Student: What is the target, and how does the starting design sit on it?

The target is a viral resolvase: MIWELHTMLESKIEKDSVAEAKKYGWFSFKVVSPNFRGAPDRAFIKDGMTVYIEYKQLGKKPTPLQSKVHQIFLDHGVTVHIATSVNETMEILNNEVN

The starting design is a 72-residue minibinder: MTEDELFEILEEFLRQFRRAQRELQREQRRRRRARRRGADNGRRERVFRRAIRRLQRIWYAIQQAIRELEEA

Tutor: Every structure and binding outcome here is a computed prediction, not a measurement. The binder lays two helices against the target. The first runs from the target's Lys68, Ile72 and His76 to its Thr50 and Asp47. The second covers the target's Phe27, Phe29 and Val31 and reaches its Leu65. This is our initial working design, the best so far, against which changes are compared.

Student: Could Trp59Lys with Glu70Asn weaken the interaction?

Tutor: Yes, the prediction is weaker, with no reliable placement of the binder. Trp59 packs against the target's Val31, Tyr52 and Phe73 and hydrogen-bonds to its Asp41, while Glu70 touches its Leu65. A charged lysine probably suits that hydrophobic pocket poorly, though either change could contribute.

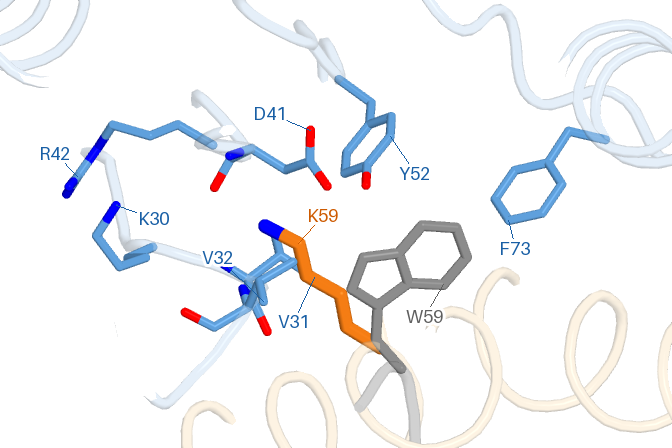
Trp59Lys, overlaid on the earlier pose near the target's Val31, Tyr52 and Phe73, with the old side chain gray, the new one orange and target residues blue. Dashes in these pictures mark polar contacts in a single prediction; only those that persist from model to model count as bonds in the text.

Student: Is Glu11Met with Leu55Thr expected to increase affinity?

Tutor: No, a decrease is expected, and the pose becomes uncertain. Glu11 rests on the target's His76, and Leu55 on its Phe29. Small, polar threonine may cover that ring less well, but the changes cannot be separated.

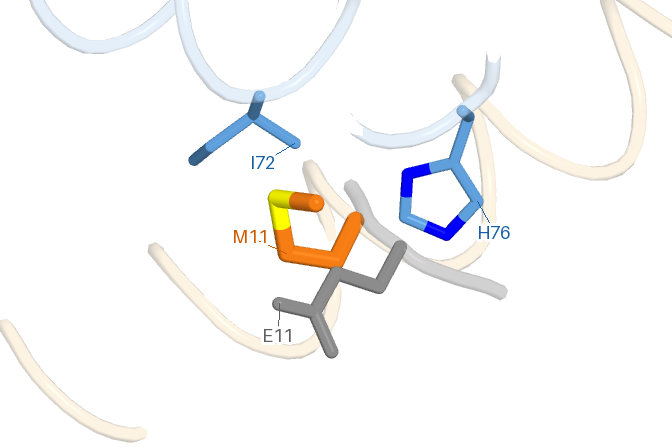
Glu11Met, overlaid on the earlier pose beside the target's Ile72 and His76.

Student: Would Leu14His, Gln25Lys and Arg32Tyr leave the binder binding any differently?

Tutor: Yes, more weakly in the model, without a dependable pose. Leu14 packs against the target's Ile72, Phe73 and His76, Gln25 hydrogen-bonds to its Gly48 backbone and Thr50, and Arg32 forms a salt bridge with its Asp47. Hydrophobic and polar contacts are put at risk together.

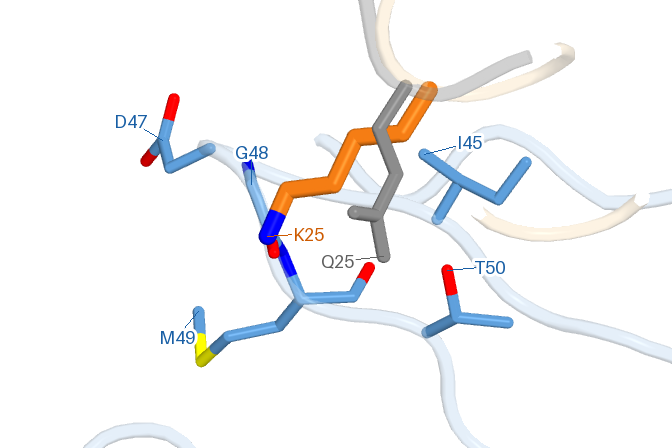
Gln25Lys, overlaid on the earlier pose near the target's Asp47, Gly48 and Thr50.

Student: Would the Arg18Trp and Gln28Leu variant bind better or worse?

Tutor: Worse, by prediction, and its placement is unclear. Arg18 hydrogen-bonds to the target's His76 backbone and touches its Val78, while Gln28 only grazes its Phe27 and Ile45. Rigid tryptophan may be unable to mimic arginine's flexible reach.

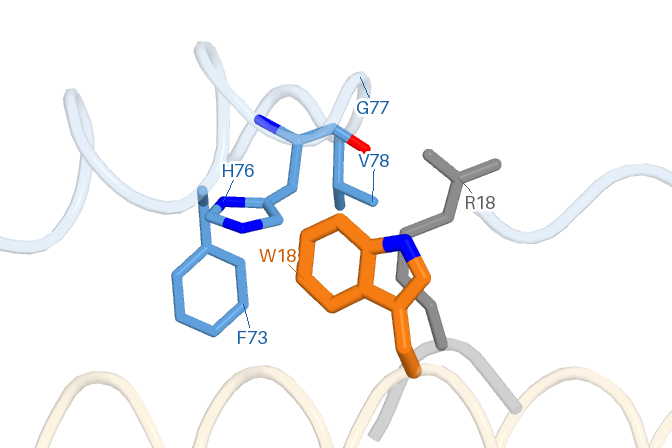
Arg18Trp near the target's His76, Gly77 and Val78.

Student: Does Glu70Val make the binder stickier?

Tutor: No, it is modelled as about equally sticky. Valine rests on the target's Leu65 as glutamate does, so the charge seems dispensable. We stay with the starting design.

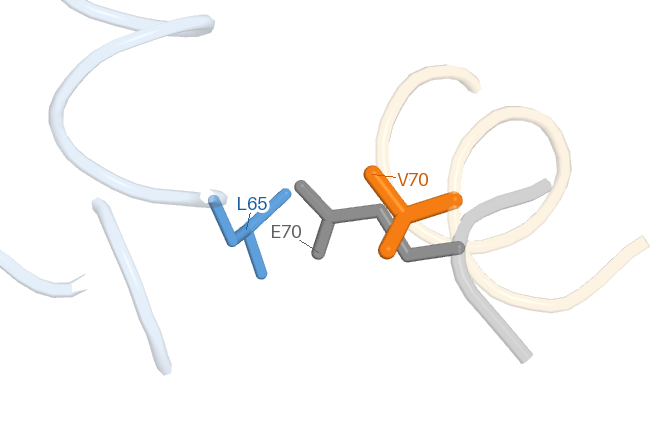
Glu70Val beside the target's Leu65, with the old binder overlaid on the new pose.

Student: Could Gln63Asp weaken the interaction?

Tutor: Unlikely; it is predicted to strengthen it. Gln63 has no lasting target contact, whereas aspartate hydrogen-bonds to the backbone of the target's Phe36, Gly38 and Ala39. A short carboxylate is well suited to accepting bonds from a loop's backbone NH groups, which probably explains the gain. This becomes the working design.

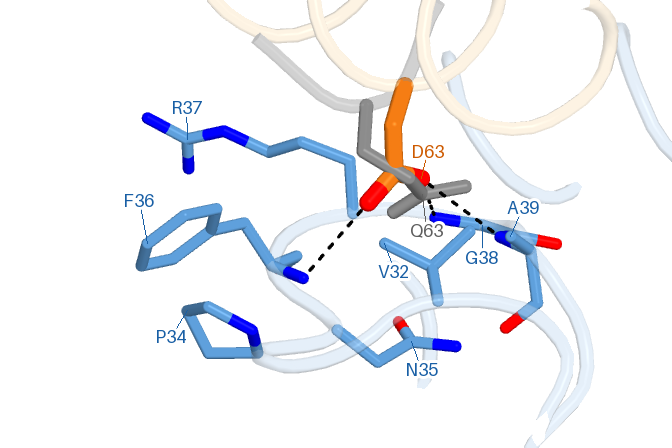
Gln63Asp beside the target's Phe36, Gly38 and Ala39.

Student: Is Leu14Glu expected to increase affinity?

Tutor: No, a large decrease is expected, with no trustworthy pose. Leu14 lies against the target's Phe73 and His76. Burying a carboxylate there would strip it of water, a likely reason for the loss.

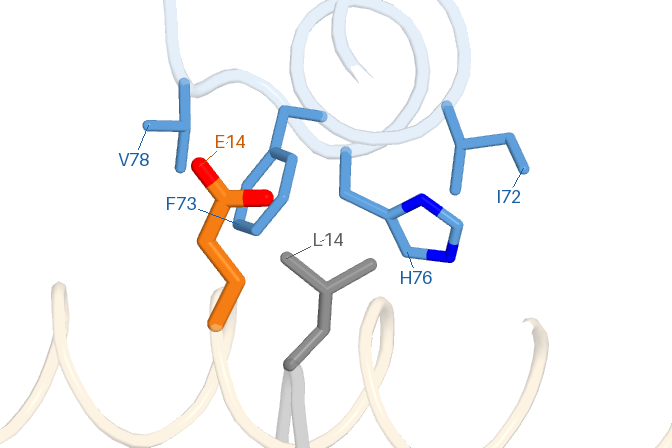
Leu14Glu, overlaid on the earlier pose near the target's Ile72, Phe73 and His76.

Student: Would Leu14Gln, Leu55Glu and Glu70Arg alter binding?

Tutor: Yes, predicted binding is much weaker, and no convincing pose emerges. In the working design, Leu14 covers the target's Phe73 and His76, Leu55 meets its Tyr52, and Glu70 hydrogen-bonds to its Thr63. Making both leucines polar plausibly spoils the hydrophobic face, though no single change is isolated.

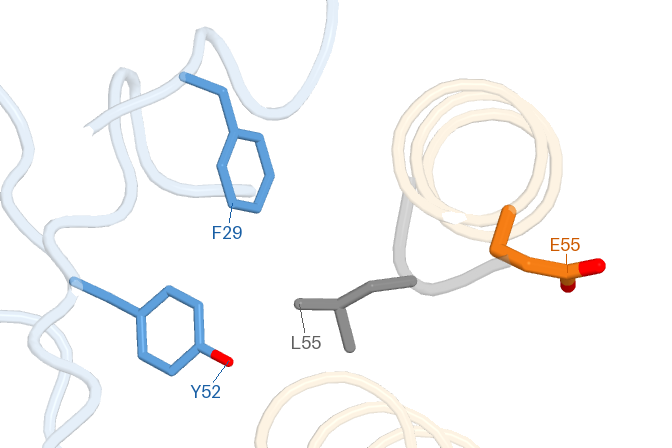
Leu55Glu, overlaid on the earlier pose near the target's Phe29 and Tyr52.

Student: Would Gln21Glu, Phe48Gln and Glu71Tyr together bind better or worse?

Tutor: Worse, the model suggests. Position 21 trades a hydrogen bond with the target's Tyr52 for one with its Thr50, and Trp59 also loses touch with that tyrosine. Gln48 only brushes the target's Phe27, where phenylalanine packs, and neither residue at 71 makes steady contact. Thinner aromatic packing may be the cost.

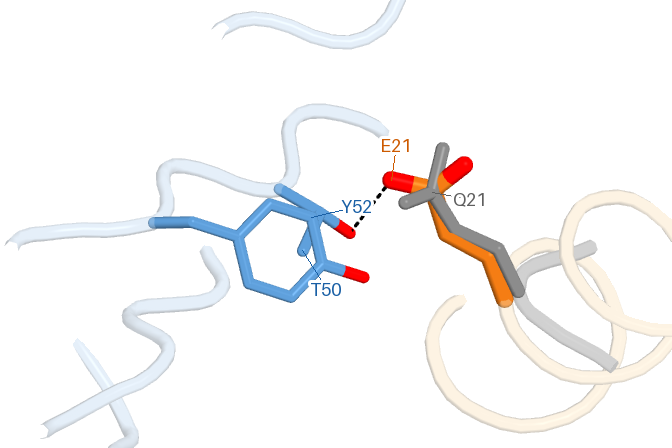
Gln21Glu beside the target's Thr50 and Tyr52.

Student: Does Phe17Tyr make the binder stickier?

Tutor: No, about equally sticky in the prediction. Both rings pack against the target's Tyr52 and Val78. The hydroxyl adds a hydrogen bond to that tyrosine, but Asp63 loses its bond to the target's Ala39, so the effects may cancel. We leave it out.

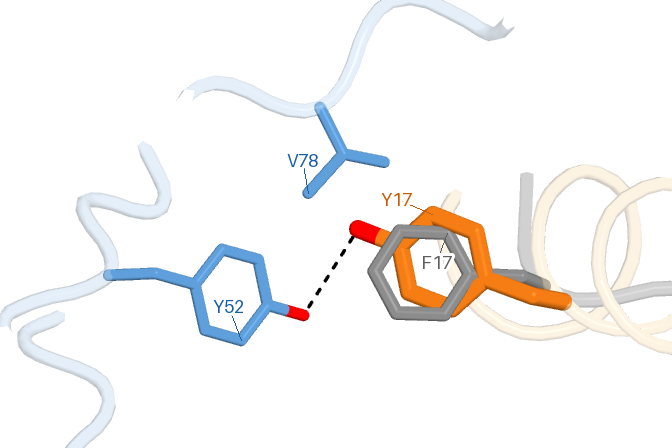
Phe17Tyr beside the target's Tyr52 and Val78.

Student: Could Gln25Glu with Arg67Ala weaken the interaction?

Tutor: Unlikely; the model expects it to strengthen. Glu25 keeps the hydrogen bond to the target's Thr50 and swaps a backbone bond from its Gly48 to its Thr50. Ala67 settles against the target's Asn35, whereas arginine only skims its Phe36. Either closer fit might be responsible, and both changes join the working design.

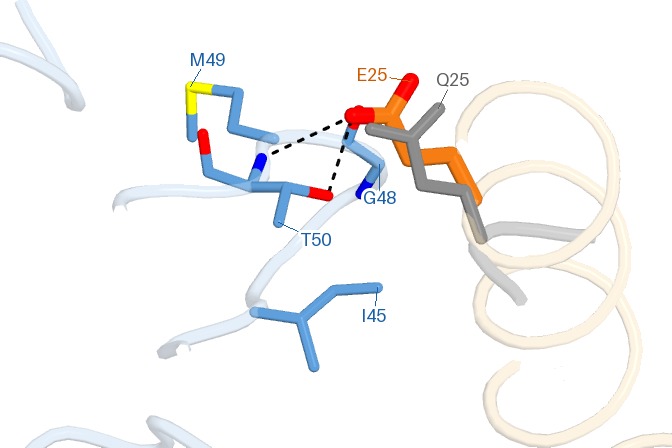
Gln25Glu near the target's Gly48, Met49 and Thr50.

Student: Is Glu11Arg expected to increase affinity?

Tutor: No, essentially no change is expected. Both long side chains lie on the target's His76, suggesting that the sign of the charge matters little. Glu11 stays.

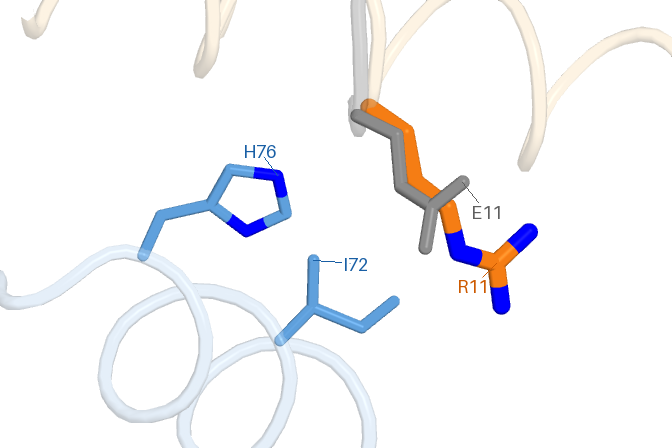
Glu11Arg beside the target's Ile72 and His76.

Student: Would Phe17Leu leave the binder binding any differently?

Tutor: Yes, far more strongly by prediction. Leucine keeps contact with the target's Val78 and gives up its Tyr52, while neighbouring Arg18 gains packing on the target's Gly77 and Val78. Perhaps a smaller side chain lets the helix seat better than either ring does, but the contacts hardly explain so large a gain. Leu17 is carried forward.

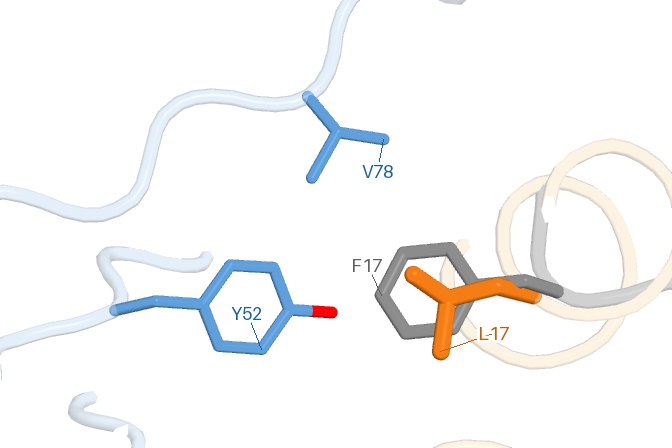
Phe17Leu near the target's Tyr52 and Val78.

Student: Would the Arg32Ser variant bind better or worse?

Tutor: Neither; it is computed to be about the same. Serine loses the salt bridge to the target's Asp47 and makes no steady replacement. That bridge at the edge of the interface apparently contributes little. The working design keeps Arg32.

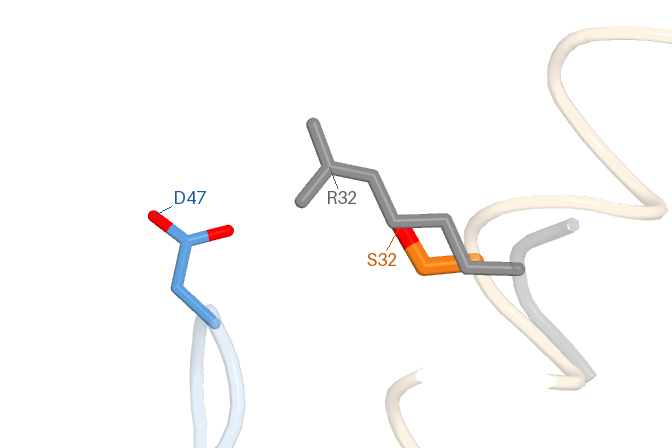
Arg32Ser near the target's Asp47.

Student: Do Phe48Val, Ile52Val and Leu55Val make the binder stickier?

Tutor: Yes, stickier in the model. The valines still cover the target's Phe27 and Phe29, although position 55 lets go of its Tyr52, to which Trp59 now hydrogen-bonds. Smaller hydrophobic groups may let the helix settle more snugly. The credit belongs to the set, which enters the working design.

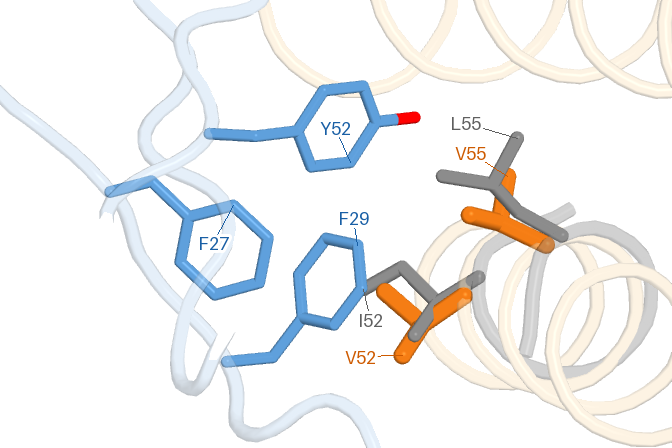
Ile52Val and Leu55Val near the target's Phe27, Phe29 and Tyr52.

Student: Could Gln56Ile with Trp59Leu weaken the interaction?

Tutor: Yes, it is predicted to weaken it greatly. Ile56 still touches the target's Phe29 but cannot keep glutamine's hydrogen bond to its Lys30 backbone. Trp59 spans the target's Val31, Pro40, Tyr52, Phe73 and Val78, while leucine reaches only Val31. An underfilled pocket is a plausible cause, alongside the lost bond.

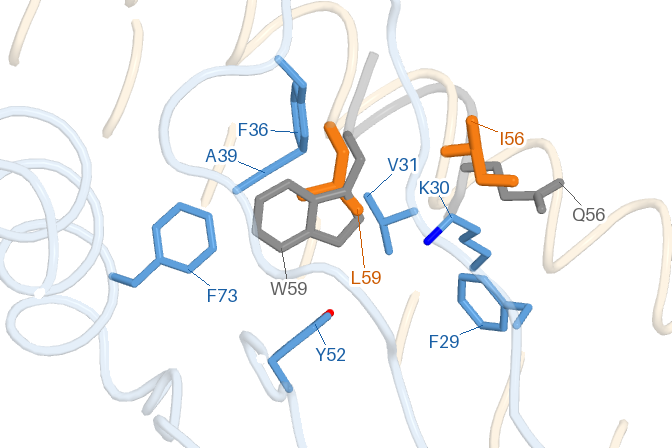
Gln56Ile and Trp59Leu near the target's Phe29, Lys30, Val31, Tyr52 and Phe73.

Student: Are Glu11Gln, Glu25Asp and Val52Ile expected to increase affinity?

Tutor: No, a decrease is expected. Gln11 keeps a hydrogen bond to the target's His76, and Ile52 still covers its Phe27 and Phe29. Asp25, however, loses the bonds to the target's Thr50 and bonds to its Gly48 backbone instead. Aspartate may be too short, though it is not tested alone.

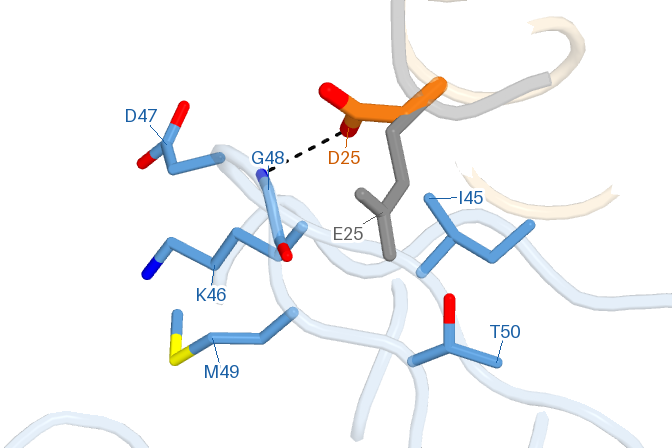
Glu25Asp near the target's Gly48, Met49 and Thr50.

Student: Would Leu10Met, Gln21Pro and Glu70Asp alter binding?

Tutor: Yes, the modelled binding is much weaker. Position 10 shifts from the target's Ile72 to its Phe73, Pro21 loses glutamine's contacts with its Tyr52, and Asp70 leaves its Leu65. Proline may also distort the helix, which would fit Glu25 ending up near the like charge of the target's Asp47.

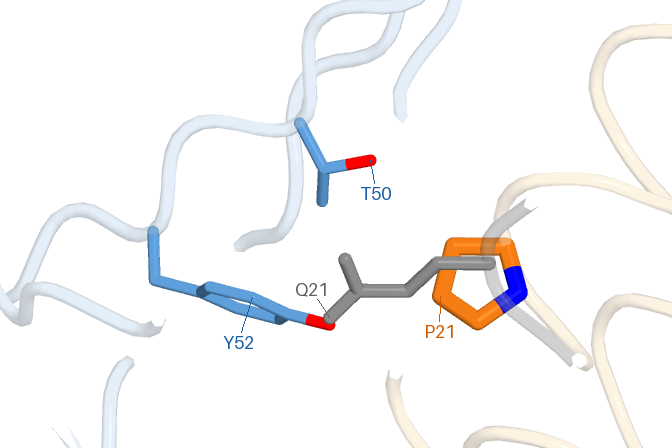
Gln21Pro beside the target's Thr50 and Tyr52.

Student: Which design comes out best overall?

Tutor: The one carrying Phe17Leu, Gln25Glu, Phe48Val, Ile52Val, Leu55Val, Gln63Asp and Arg67Ala. It is predicted to bind far better than the start, with a confidently modelled interface.

Its sequence is: MTEDELFEILEEFLRQLRRAQRELEREQRRRRRARRRGADNGRRERVVRRAVRRVQRIWYAIDQAIAELEEA

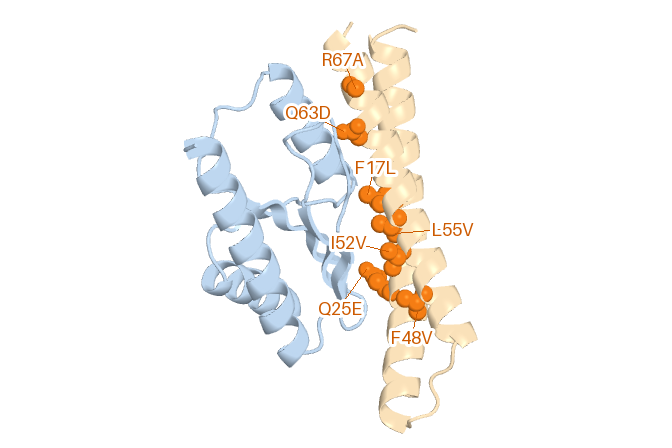
The final complex, with the target pale blue, the binder pale orange and side chains that differ from the start as orange spheres.

Student: So what does this target want from a binder?

Tutor: The predictions favor a hydrophobic centre, with Leu14 against the target's Ile72, Phe73 and His76, and Trp59 filling the pocket by its Val31 and Tyr52. They prefer leucine to an aromatic ring at binder position 17, and favor valines together at 48, 52 and 55 over the target's Phe27 and Phe29.

Around that centre, they favor Asp63 bonding to the target's loop, in the final design at Ser33, Asn35 and Phe36. Glu25, reaching the target's Thr50, is favored in company with a small Ala67. The best design also retains hydrogen bonds from its Arg18, Gln21 and Gln56. Binder positions 11, 32 and 70 each tolerate the substitution tried there alone.

The clearest thing to avoid is a negative charge at binder position 14. On the less certain evidence of combined changes, the predictions also disfavor replacing Trp59, polar residues at 48 or 55, shortening Glu25, and proline within the first helix.